# Designing a nanobody against Replication factor A protein 3

A methionine on a helix sat at the centre of this site, with a lysine beside it and greasy side chains on either side. The target was Replication factor A protein 3 from Chytridiomycetes, possibly a single domain of it, and the binder was a 118-residue nanobody.

Target sequence: MNTPRVNSELIGNFKGKTVRIVGRVLSSMEDGTTILESSDGGQVKVKLTSTNGFQQDLYVEVIGKVESDMSIIESSTVEFGDAMDIDSYNKMVLLSLQFPDLF

Starting nanobody: QVQLVQSGGGLVQAGGSLRLSCAASVRISSLNFIGWYRQAPGKQRELVADIIIGGIAEYADSGKGRFTISRDNAKNTVYLQMNRLKPEDTAVYYCHAASFEGIFQTAWGQGTQVTVSS

Every structure and binding effect described here was computed, not measured. Numbering is sequential along each chain rather than by an antibody scheme. Edited residues are always the binder's, and each mutant was built on the best design so far, initially the starting nanobody.

## Target Lys91 and Met92

The first mutant had glutamate in place of Asp50, in CDR2. Its predicted affinity stood about level with the starting design's, and the edit was not kept. Both acids formed a salt bridge with target Lys91, so the extra methylene was apparently accommodated without adding anything.

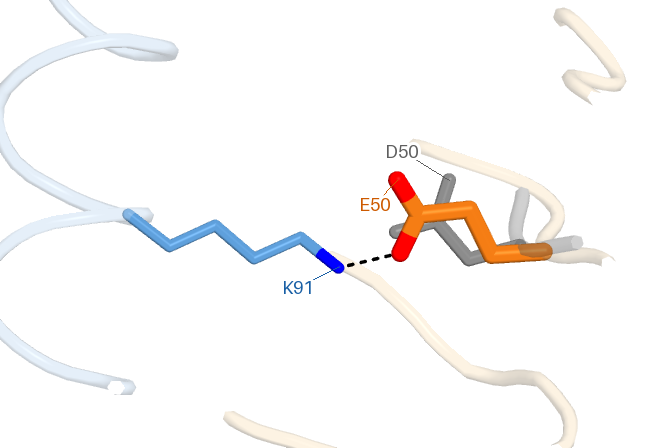
Glutamate in place of Asp50 near target Lys91, with the old side chain gray, the new one orange and the target's residues blue. The close-ups each come from a single predicted structure, whose polar contacts are dashed; only those that persist from model to model count as bonds in the text.

Tyrosine in place of Asn32, valine in place of Ala98 and tyrosine in place of Phe100 produced weaker predicted binding and were dropped. Asn32 in CDR1 had rested on target Met92 and Phe103. In CDR3, Ala98 had grazed that methionine, and Phe100 had covered it along with target Arg5 and Tyr89. Three larger side chains may have crowded one spot, but the mutant had no reliable pose to show it.

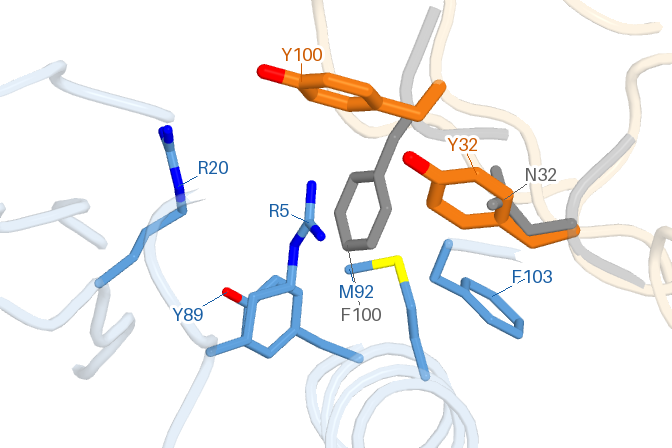
Tyrosine in place of both Asn32 and Phe100, with target Arg5, Tyr89, Met92 and Phe103.

## The helix face and its flanks

With leucine in place of each of Asp50, Ile53 and Phe104, the nanobody was predicted to bind far more loosely, and the edits were discarded. Its placement was uncertain. Leucine could not supply Asp50's charge to target Lys91, and it reshaped Ile53's contact with target Leu102 and Phe103. It also removed the ring that Phe104, in CDR3, had laid across target Met84, Ser88, Tyr89 and Met92.

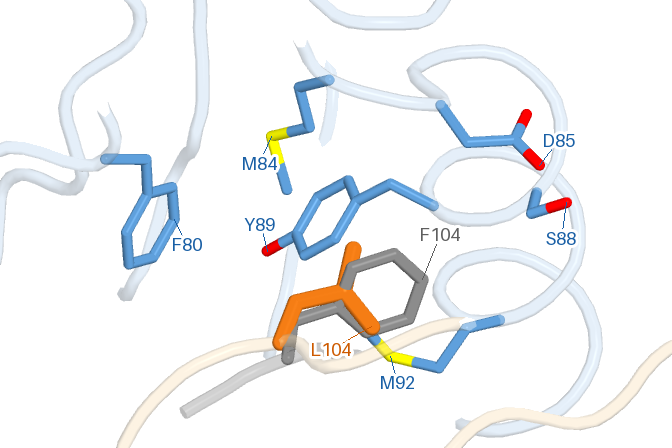
Leucine in place of Phe104, with target Met84, Ser88, Tyr89 and Met92.

Owing to serine in place of Phe33, methionine in place of Ile103 and asparagine in place of Phe104, the modelled complex weakened greatly, and none was kept. Phe33 in CDR1 had lain against target Lys91 and Met92, and binder Ile103 against target Phe80. No dependable pose emerged, but trading two aromatic rings for small polar groups probably cost much nonpolar contact.

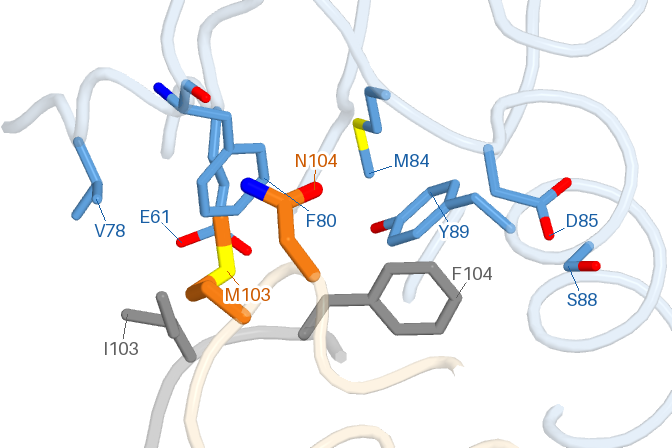
Asparagine in place of Phe104 and methionine in place of Ile103, overlaid on the earlier pose, with target Phe80, Met84 and Tyr89.

The mutant with leucine in place of Ile52, tryptophan in place of Phe100 and valine in place of Phe104 appeared a weaker binder in the model and was set aside. Ile52 in CDR2 had sat against target Leu95 and Phe99. All the replacements were hydrophobic, which suggested that shape mattered too, though the new contacts could not be established.

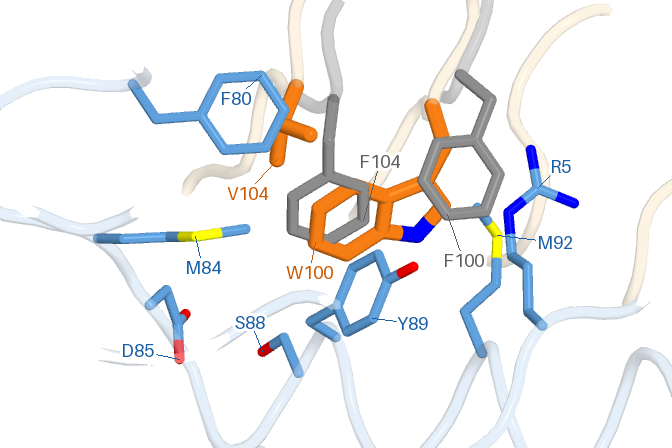
Tryptophan in place of Phe100 and valine in place of Phe104, with target Arg5, Met84, Tyr89 and Met92.

Phenylalanine in place of Asp50, threonine in place of Ala98 and valine in place of Phe104 gave predicted binding judged far worse than the starting design's, which remained the best design so far. The pose was again unresolved. Target Lys91 lost an acidic partner while the helix lost the ring at binder position 104, and either could have contributed.

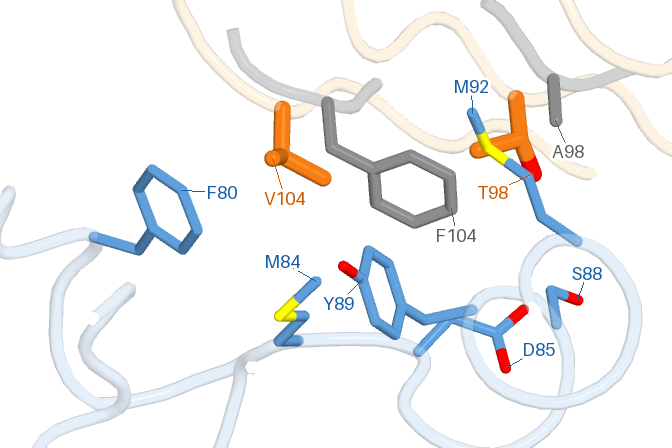
Valine in place of Phe104 and threonine in place of Ala98, with target Met84, Ser88, Tyr89 and Met92.

## CDR3 and CDR2 around the helix

Predicted affinity with tryptophan in place of Ser99, in CDR3, stood above the starting design's, and this mutant became the best design so far. The serine had only brushed target Met92, and the tryptophan made no consistent contact with the target. Binder Asn32 also lost its contact with that methionine. The contacts did not explain the gain.

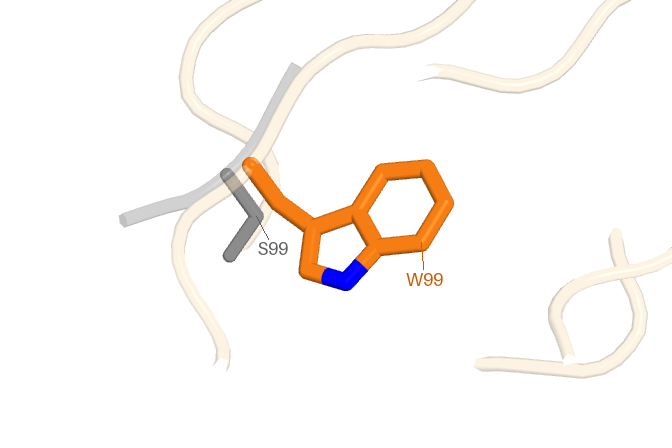
Tryptophan in place of Ser99, with no target residue near enough to be drawn.

Leucine in place of Ile56, aspartate in place of Glu58 and leucine in place of Phe104 produced much weaker predicted binding and were not retained. In the Trp99 design, Ile56 had touched target Phe99, Glu58 had formed a salt bridge with target Lys91, and Phe104 had also reached target Phe80. A shorter acid and a missing ring were plausible costs, but no trustworthy pose was available to check.

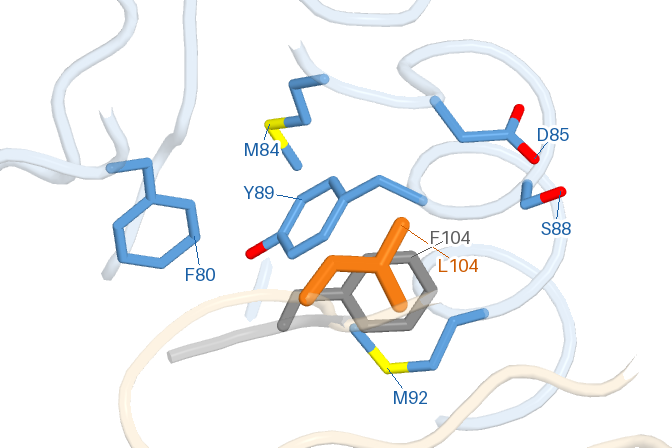
Leucine in place of Phe104, overlaid on the earlier pose, with target Phe80, Met84, Ser88, Tyr89 and Met92.

With tryptophan in place of Ile52, the nanobody was expected to bind far more loosely, so isoleucine stayed. The indole kept the contact with target Leu95 but lost target Phe99, and binder Ile53 came away from target Phe103. The large ring probably fitted poorly here and disturbed its neighbour.

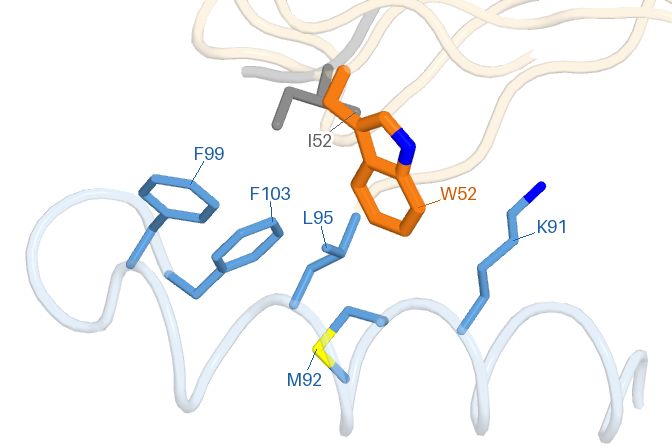
Tryptophan in place of Ile52, with target Leu95, Phe99 and Phe103.

## The binder's aromatic positions and their neighbours

With tryptophan in place of Phe33, valine in place of Phe100 and tryptophan in place of Phe104, the modelled complex held about as before, and the edits were not adopted. Trp33 kept target Ser88, Lys91 and Met92 and added Leu95. Trp104 kept the old packing and made hydrogen bonds to target Ser88 and the backbone of target Asp85. Meanwhile, binder His96 lost its bond to that serine, and Val100 kept target Met92 but gave up Arg5. Gains and losses may have cancelled.

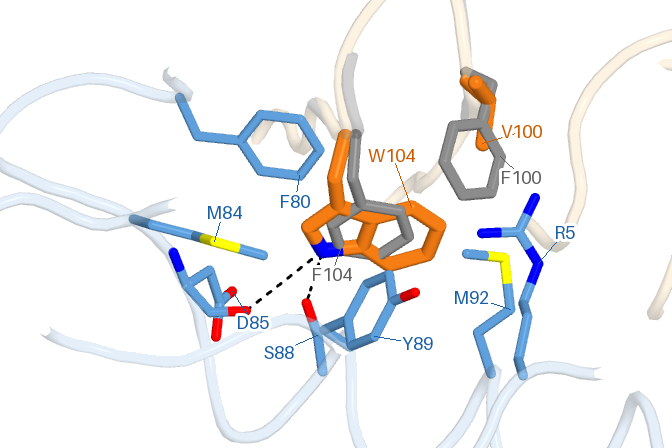
Tryptophan in place of Phe104 and valine in place of Phe100, with target Arg5, Asp85, Ser88 and Met92.

The mutant with valine in place of Asn32 and tyrosine in place of both Phe33 and Phe104 appeared a far weaker binder in the model and was dropped. Asn32 had touched target Phe103, while both rings had lain on the helix. Since tryptophans had been accommodated, the hydroxyls seemed a likelier problem than bulk, though the pose was too uncertain to tell.

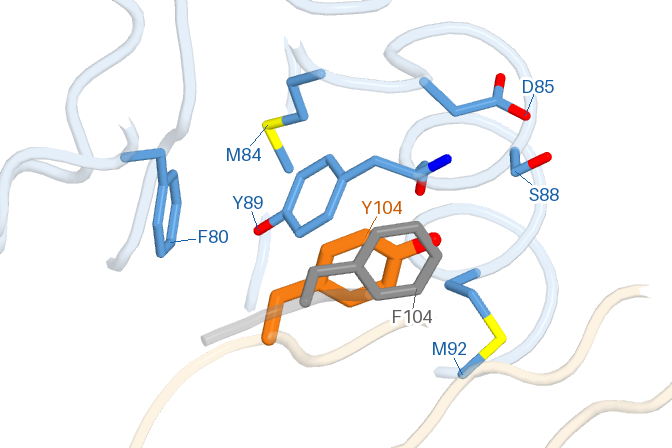
Tyrosine in place of Phe104, with target Phe80, Met84, Ser88, Tyr89 and Met92.

Leucine in place of Asn32, lysine in place of Ile56 and leucine in place of Phe100 gave predicted binding judged better, and all three joined Trp99 in the best design so far. Both leucines lay against target Met92 and Phe103, whereas Asn32 had reached only Phe103, and Phe100 had reached Arg5 and Met92. Lys56 made no lasting contact, so it and binder Ile52 both left target Phe99. Better cover of the methionine and phenylalanine plausibly outweighed that loss, but no edit was tested alone.

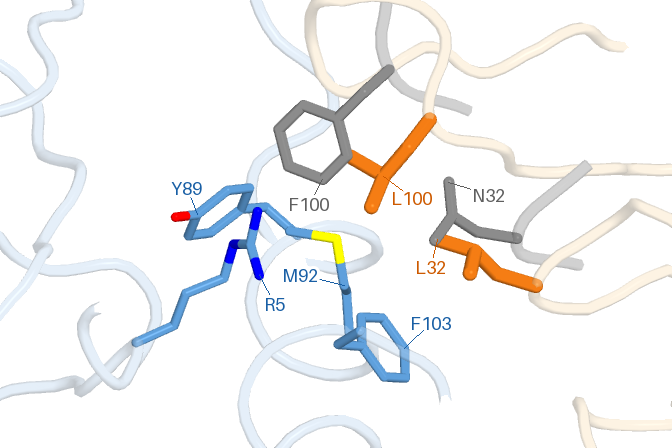
Leucine in place of both Phe100 and Asn32, with target Arg5, Met92 and Phe103.

## The target's C-terminal patch

Predicted affinity with asparagine in place of Ile53 stood below that of the best design so far, and isoleucine was retained. It had packed against target Phe99 and Leu102, while the amide merely skimmed Leu102. Binder Phe33 gained target Met92, and binder Ile52 and Lys56 gained target Phe99. However, binder Glu58 lost its salt bridge and binder Leu100 left target Phe103. A polar group seemed ill suited to this greasy patch.

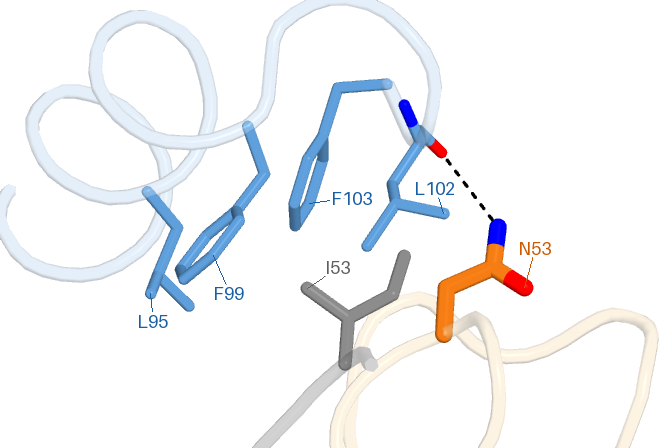
Asparagine in place of Ile53, with target Leu95, Phe99, Leu102 and Phe103.

Phenylalanine in place of Ser29, arginine in place of Ser30 and glycine in place of Glu101 produced tighter predicted binding, and all three were carried forward. None of the old residues, in CDR1 and CDR3, had touched the target consistently. Of the new ones, only Arg30 came near, grazing target Leu102 and Phe103. So little contact left the improvement unexplained.

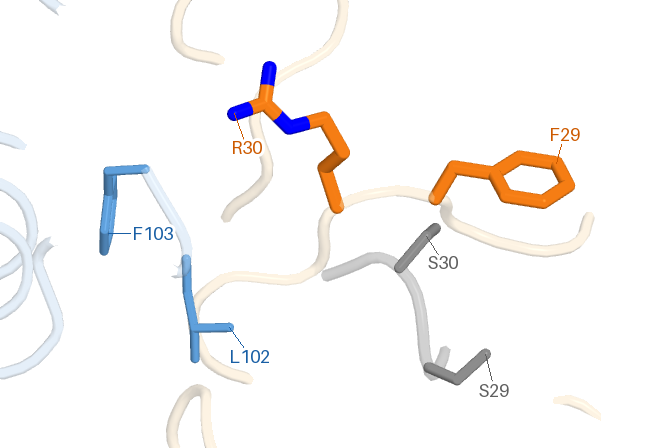
Arginine in place of Ser30 and phenylalanine in place of Ser29, with the two designs overlaid beside target Leu102 and Phe103.

## Around target Ser88

With glutamine in place of Leu32, leucine in place of Ile52 and glycine in place of Phe104, the nanobody was predicted to bind far more loosely, and the edits were discarded. They put an amide where leucine had met target Met92 and Phe103, reshaped the contact with target Leu95 and Phe99, and removed the ring over the helix. Lost packing was a likely cause, although no credible pose was found.

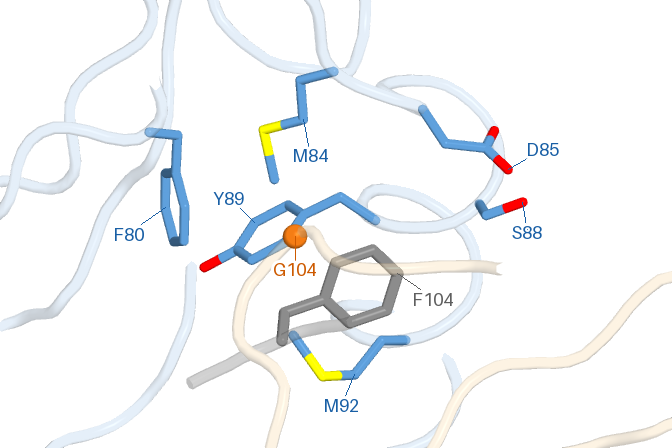
Glycine in place of Phe104, overlaid on the earlier pose, with target Met84, Ser88, Tyr89 and Met92.

Owing to tyrosine in place of Phe33, the modelled complex weakened sharply, so phenylalanine stayed. It had packed against target Ser88, Lys91 and Leu95. Tyrosine kept the lysine and hydrogen-bonded to the serine, but left Leu95, as did binder Ile53. Binder Glu58 lost its salt bridge, and binder His96 lost its bond to target Asp85. Satisfying the hydroxyl apparently cost more than the new bond returned.

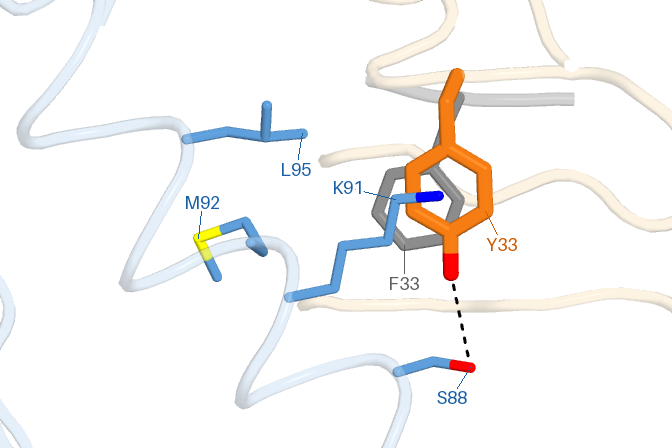
Tyrosine in place of Phe33, with target Ser88, Lys91, Met92 and Leu95.

## What the predictions favored

The best design overall differed from the start by Phe29, Arg30, Leu32, Lys56, Trp99, Leu100 and Gly101. Its predicted binding was far better, and its interface was modelled with confidence.

Final nanobody: QVQLVQSGGGLVQAGGSLRLSCAASVRIFRLLFIGWYRQAPGKQRELVADIIIGGKAEYADSGKGRFTISRDNAKNTVYLQMNRLKPEDTAVYYCHAAWLGGIFQTAWGQGTQVTVSS

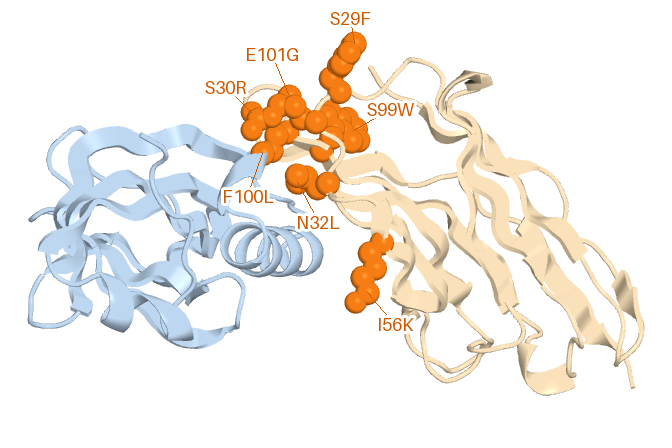
The final complex, with the target pale blue, the binder pale orange and the side chains that differ from the start as orange spheres.

The predictions favored a hydrophobic core on the helix, carried by binder Phe33 and Phe104. Tryptophan was tolerated at both in one combined mutant. Every other replacement at 104 came with weaker predicted binding, though none was tested alone.

Aliphatic side chains suited the neighbouring surface: binder Leu32 and Leu100 on target Met92 and Phe103, Ile52 and Ile53 on the patch around target Leu95 and Phe99, and binder Ile103 on target Phe80. The polar anchors were binder Asp50 and Glu58 for target Lys91, with glutamate also acceptable at 50, and binder His96, Thr106 and Trp108, which hydrogen-bonded to target Asp85.

The clearest things to avoid, each predicted from a single edit, were a ring hydroxyl at binder position 33, a bulky indole at 52 and a polar amide at 53.